User: How can a small helical binder cover a site where greasy methionines and phenylalanines lie among charged side chains and exposed backbone, which need partners once water is displaced?

The target is a CBS domain-containing protein from Betaproteobacteria: MKVSDILQIKGNTLFTVTPDTSLMQAMHTMSEHDIGSLVVMEYGDLVGMLTFREIIQTLAANNGAVGTVSIRKVMDDAPLTCTMETDVDEVRRMMLARHARYLPVMDNRTLMGVISFYDVAKAVVEEQSFENRMLKAYIRDWPEERAD

The starting minibinder is: GISRKERELQEFMRKLSMSESDEEILEEVIEILEDQKRDLKKNNKKDSREILEEIREIVPLLLRLLKRWLREDGYSNDKQIRLVEMLERLIRL

Here is the predicted structure of the unmutated complex.
């Protein structure tokens, strides 16, 4: 299983912001679209990433407020990335080694999507559920004793 | 029985769920917001309305983000109880 397989299932929706976007607006965008991360782009380049972790760190540091703080000040400015051809097992190892819950997926300088640890888990569960449904369908063709 | 793939997945989710450090930070944020709301009820000193308006905007956003995080941690047994307790505190704000 490759990153491209997961992105194909997840879809092509991309949410990006600029580093000059306020943290409050970023929180609104994440809430409105029910997403856990924003990729920060400037002049066509990936420059950072914003997740719930950066938000709570900022709130703690600013005594429960965000004020006019911009994403540039609080973002992860060196996020780990992967490609469409990266194996999901390698993504899992990368996420564990760096404690990264989200990885931008890059093709050279082009953002192709974002993969989360939840996306990895969901893909594995769905693959496993398909195998289990096939086995259960085979067993279901046997006479059911409990129905008697 | 749990398959080997299911065990590996549960361990992966457990290790990538909300860290103890992240939980401590979130708890601190919630305590700060609770203290600020309590202090505003004393009505004493500051631009209490501006602070209250910011809290009113932040709390629902933080609540929705925590609800999403709770869904993403769905295979982690250790984190869900603590996250639900934090969710309940945010709701009371």

Advisor: It has to match both shape and polarity. All structures and binding effects here are computed rather than measured, so they may be mistaken. Each design is built on the running best, and its swaps carry forward only if it does better.

User: What does E6Q+S17W+I32V+E54L do to the binder?

Advisor: Binder Glu6 and Ser17 graze the target, Ile32 meets target Asn63, and Glu54 hydrogen-bonds to the backbone of target Val66 and Gly67. The result is a large predicted loss, with no reliable pose. Leucine's side chain cannot make those bonds, which may contribute.

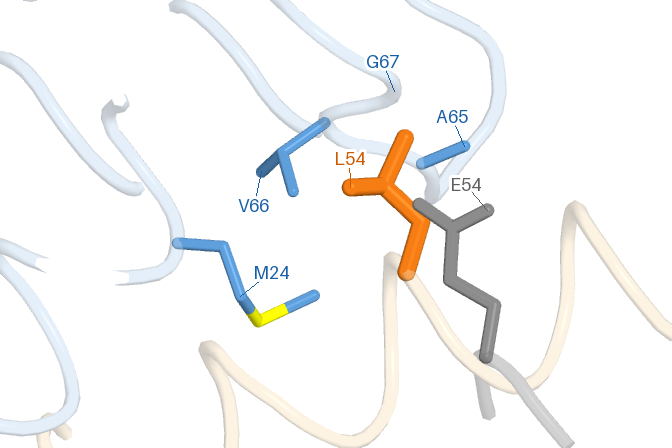
E54L near target Ala65, Val66 and Gly67, with the old side chain gray, the new one orange and target residues blue. The close-ups each come from a single predicted structure, whose polar contacts are dashed; the discussion ignores those that don't recur across predictions.

User: And E6R+E57M+L61V?

Advisor: Binder Glu6 brushes target Gln128, Glu57 hydrogen-bonds to target His28, and Leu61 rests on target Met27 and His28. This design is expected to reduce affinity sharply. The binder shifts, Arg6 and Met57 have no lasting partners, and Val61 only skims target Ser31, suggesting that helix 3 loses its grip.

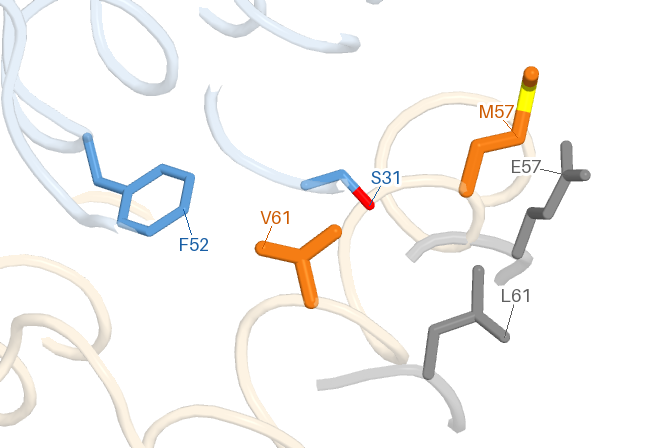
L61V and E57M with target Ser31 and Phe52.

User: What about S17N+E54D+L62M?

Advisor: Binder Ser17 grazes target Arg101, Glu54 bonds to target backbone, and Leu62 lies against target Phe52 and Leu59. A large loss is predicted, without a dependable pose. Aspartate may be too short to reach that backbone, though no swap is isolated.

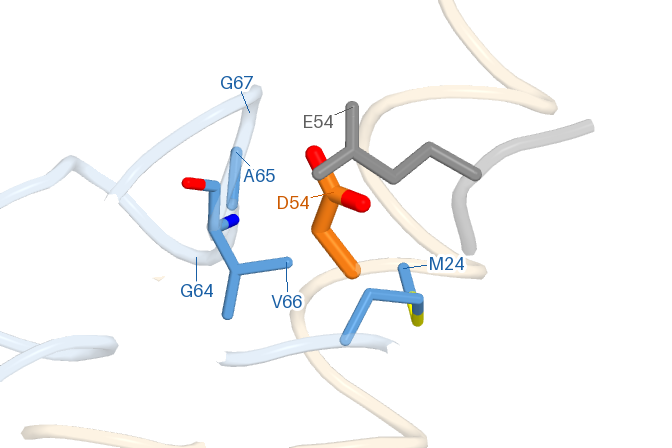
E54D with target Ala65, Val66 and Gly67.

User: How does E6L+I32Y+L65R fare?

Advisor: Binder Glu6 skims target Gln128, Ile32 meets target Asn63, and Leu65 covers target Met30 and Phe52. Predicted affinity falls steeply, and no convincing pose emerges. Burying arginine's charge against those nonpolar residues is one plausible cost.

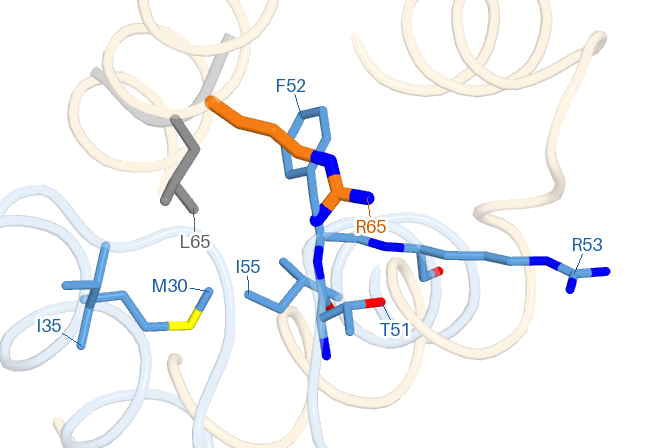
L65R with target Met30, Ile35 and Phe52.

User: And S19T+L61F?

Advisor: Binder Ser19, in a loop, has no regular partner, while Leu61 touches target Met27 and His28. The pair is expected to enhance affinity and becomes the running best. Thr19 only brushes target Arg53, but Phe61 reaches target Met27, Met30, Phe52 and Ile55. The ring probably fills this hydrophobic patch better, although the two swaps are not separated.

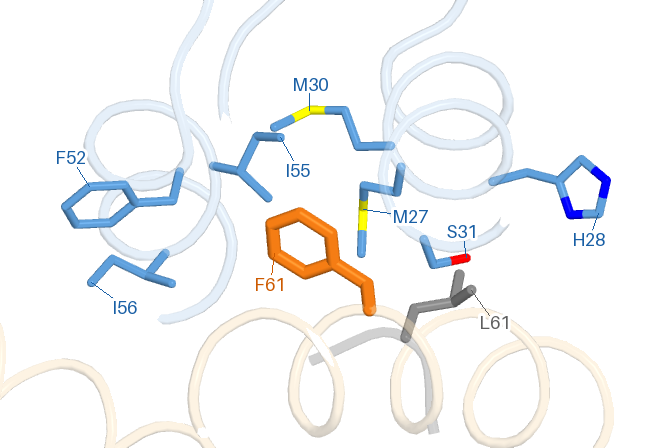
L61F with target Met27, Met30, Phe52 and Ile55.

User: What happens with D22E+R64K+L65Q+W69I?

Advisor: Binder Asp22 pairs with target Arg53, Arg64 touches target Ser31, and Leu65 and Trp69 both contact target Phe52. This is a predicted gain, and all four swaps carry forward. Glu22 forms a salt bridge with target Arg101, while Lys64 and Gln65 hydrogen-bond to the backbone of target Ser31 and Ile35, respectively. Gln65 and Ile69 still cover target Phe52, so the set seems to add polar bonds while preserving packing.

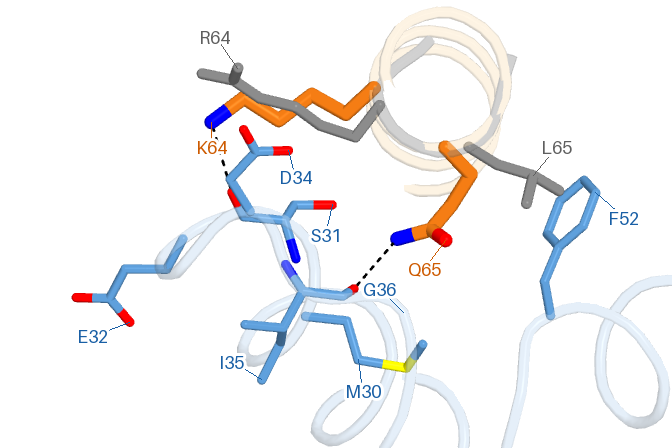
L65Q and R64K with target Ser31, Ile35 and Phe52.

User: And T19E+R68H+I69L?

Advisor: Binder Thr19 grazes target Arg101, Arg68 hydrogen-bonds to target Tyr102, and Ile69 meets target Phe52. These swaps are expected to reduce affinity. Glu19 reaches target His99, His68 bonds to target Asp34, and Leu69 stays on target Phe52, but binder Glu54 loses its bond to target Val66. These mixed contacts do not clearly explain the loss.

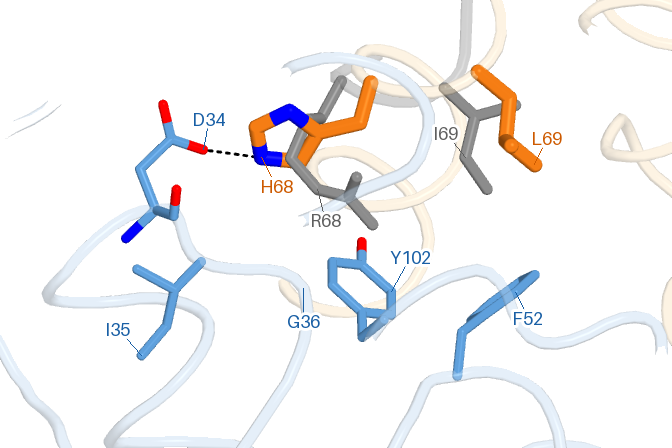
R68H and I69L with target Asp34, Phe52 and Tyr102.

User: What about T19Y+E57F+I58M+D73M?

Advisor: Binder Thr19 skims target Arg101, Glu57 touches target Met24, Ile58 sits against target Met27 and Leu59, and Asp73 meets target Phe117. The predicted loss is large, with no trustworthy pose. Bulkier or differently shaped side chains may fit poorly along helix 3.

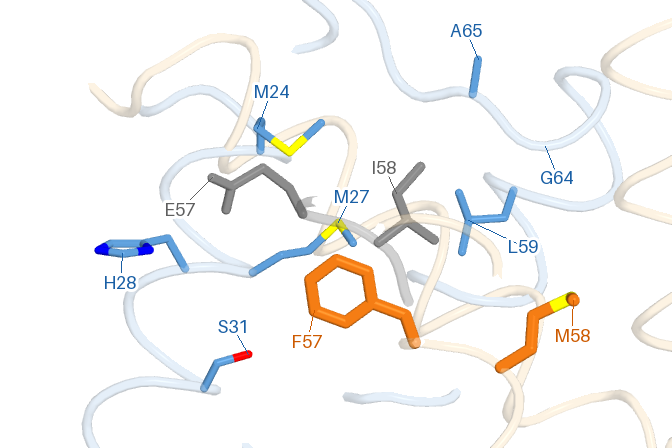
I58M and E57F with target Met24, Met27 and Leu59.

User: And S3G+E6L+T19S?

Advisor: Binder Ser3 has no stable contact, while Glu6 and Thr19 brush target Gln128 and Arg101, respectively. Predicted affinity is essentially unchanged. Only Ser19 retains a faint contact, consistent with these positions being peripheral.

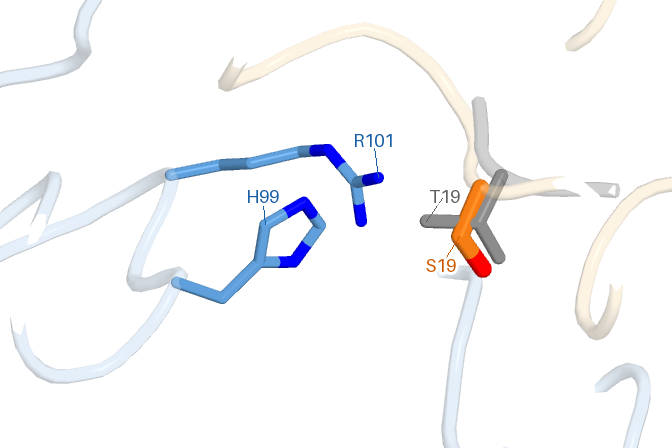
T19S with target His99 and Arg101.

User: What does F12D+K15Q+M18L+P60A do?

Advisor: Binder Phe12 covers target Arg92, Met95, Leu96, Phe117 and Val120. Lys15 meets target Leu96, Met18 meets target Phe52, and Pro60 grazes target Ser31. Affinity is expected to stay about level. Asp12 forms a salt bridge with target Arg92, perhaps offsetting lost packing. Gln15 makes a backbone hydrogen bond with target His99, Leu18 keeps its partner, and Ala60 has none.

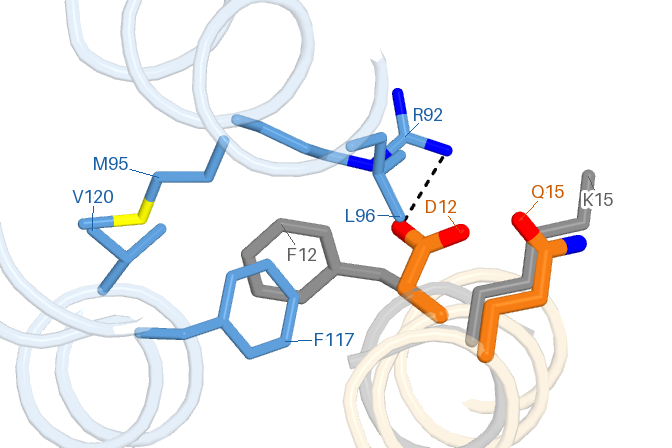
F12D and K15Q with target Arg92, Leu96 and Phe117.

User: And K5I+M13G?

Advisor: In helix 1, binder Lys5 skims target Gln128 and Met13 rests on target Phe117 and Ala121. A large predicted loss follows. Neither replacement holds a contact, the pose moves, and binder Ser17 and Glu22 lose their bonds to target Arg101. Glycine probably removes useful packing and may loosen the helix.

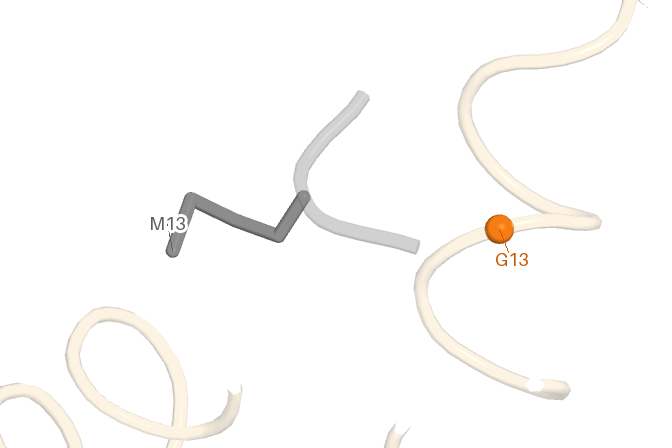
The binder's M13G swap in close-up.

User: How about V29W+E54M+E57L?

Advisor: Binder Val29 fits against target Leu59 and Ala60. Both glutamates touch target Met24, and Glu54 also bonds to target backbone. The design is expected to reduce affinity greatly and has no credible pose. Crowding by tryptophan or lost hydrogen bonds could be responsible.

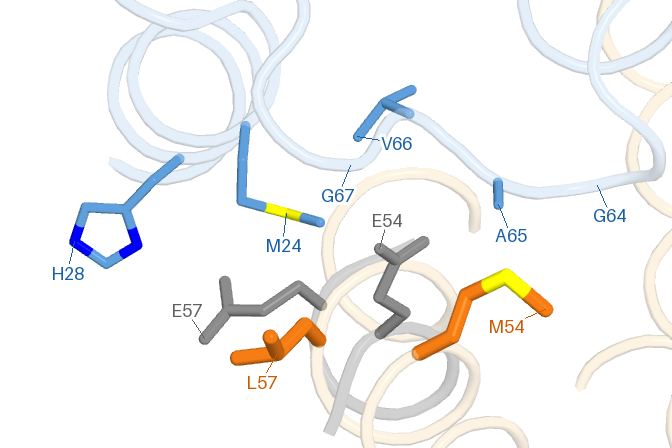
E54M and E57L with target Met24, Val66 and Gly67.

User: And F12D+R68G?

Advisor: Binder Phe12 covers the patch around target Leu96, and Arg68 bonds to target Tyr102. Predicted affinity drops heavily. The binder repositions, leaving neither new residue with a steady contact. Since F12D is tolerated in another combination, suspicion falls on Gly68, alone or together with Asp12.

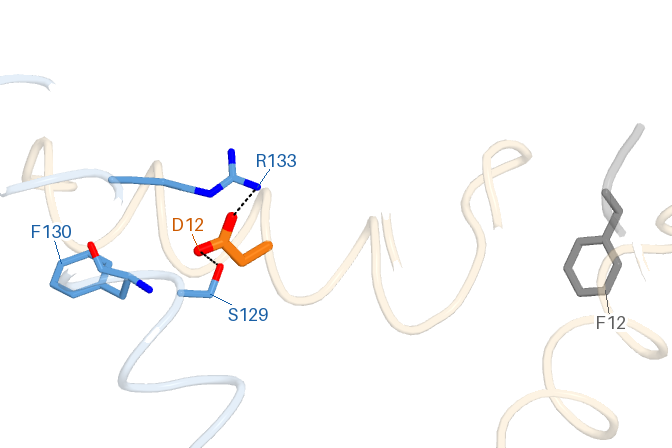
F12D with target Ser129, Phe130 and Arg133.

User: What about L16M+D73T+S76A?

Advisor: Binder Leu16 nestles among target Met95, Leu96, His99 and Phe117, Asp73 touches that same phenylalanine, and Ser76 lacks a steady partner. A predicted gain makes this the running best. Met16 keeps those neighbors and adds packing against target Ala100 and Arg101, Thr73 stays on target Phe117, and Ala76 remains free. Methionine's flexible reach may suit this pocket, though the credit belongs to the set.

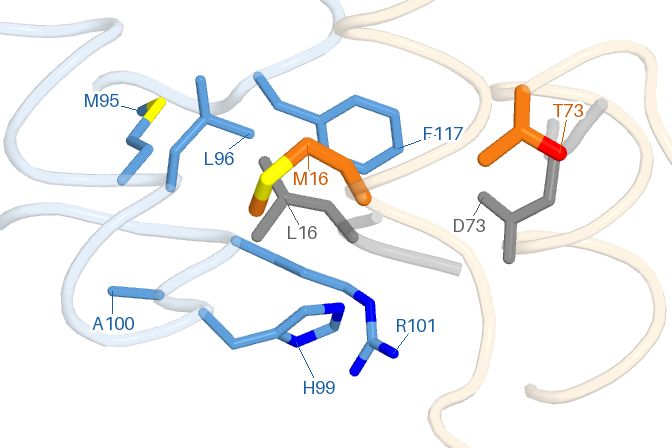
L16M and D73T with target Ala100, Arg101 and Phe117.

User: And M13F+E22I+E54I+Q65W?

Advisor: Binder Met13 contacts target Phe117, Tyr118 and Ala121, Glu22 bridges target Arg53 and Arg101, Glu54 touches target Met24 and Val66, and Gln65 bonds to target Ile35. The predicted loss is large. In an altered pose, Phe13 keeps only target Ala121, Ile22 meets target Arg53, Ile54 meets target Met24 and Leu59, and Trp65 lies on target Phe52. Greasy bulk apparently cannot replace the polar bonds.

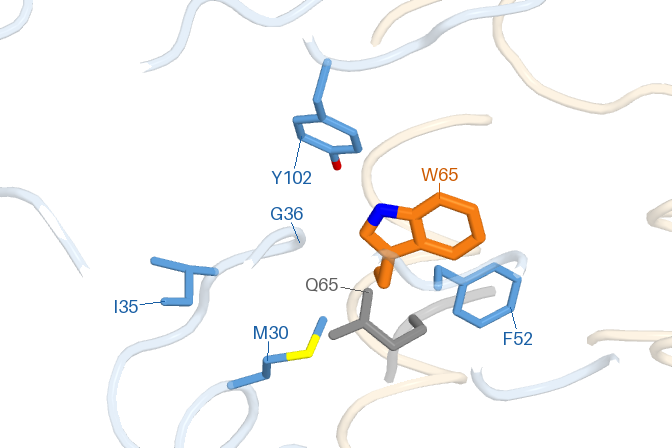
Q65W with target Ile35, Phe52 and Tyr102.

User: How does L9I+F12D+K15R fare?

Advisor: Binder Leu9 touches target Ala121, while Phe12 and Lys15 share the patch around target Leu96. Little change in affinity is predicted. Ile9 adds target Arg92, Val124 and Val125, Asp12 pairs with that arginine, and Arg15 keeps lysine's contacts. These additions may balance the missing ring.

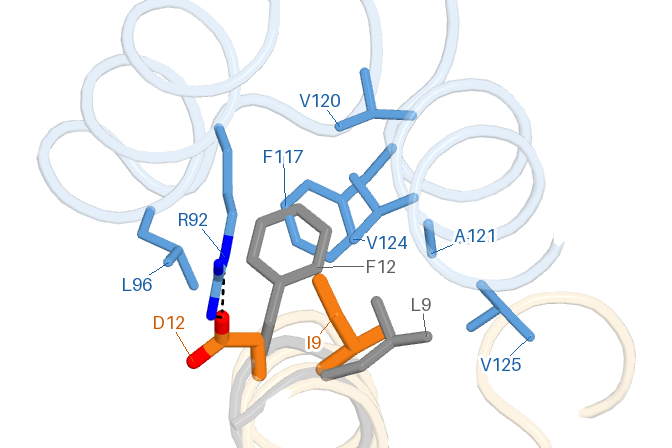
F12D and L9I with target Arg92, Ala121 and Val124.

User: Which design is best overall?

Advisor: It carries L16M+S19T+D22E+L61F+R64K+L65Q+W69I+D73T+S76A, a large predicted gain over the start, with a confidently modelled interface.

Its sequence is: GISRKERELQEFMRKMSMTESEEEILEEVIEILEDQKRDLKKNNKKDSREILEEIREIVPFLLKQLKRILRETGYANDKQIRLVEMLERLIRL

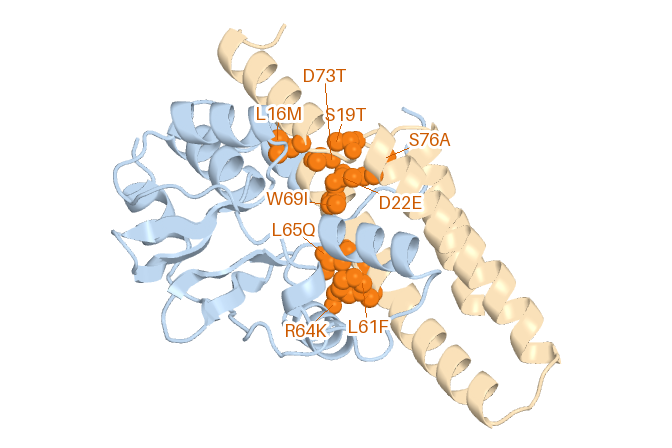
The final complex, with the target pale blue, the binder pale orange and side chains that differ from the start as orange spheres.

User: What does this target want from a binder?

Advisor: The predictions favor two hydrophobic anchors. Binder Met13 and Met16 cover the region around target Phe117, while Ile58, Phe61 and Leu62 cover target Met27, Met30, Phe52 and Leu59. Polar partners surround them: binder Glu22 for target Arg53 and Arg101, Lys64 and Arg68 for target Asp34, and Gln65 for the backbone of target Ile35. Binder position 12 can take phenylalanine or, in some combinations, aspartate paired with target Arg92.

The predictions disfavor designs with glycine at binder position 13 or 68, arginine or tryptophan at 65, or replacements for Glu54 or Glu57, although each of those swaps appears only alongside others.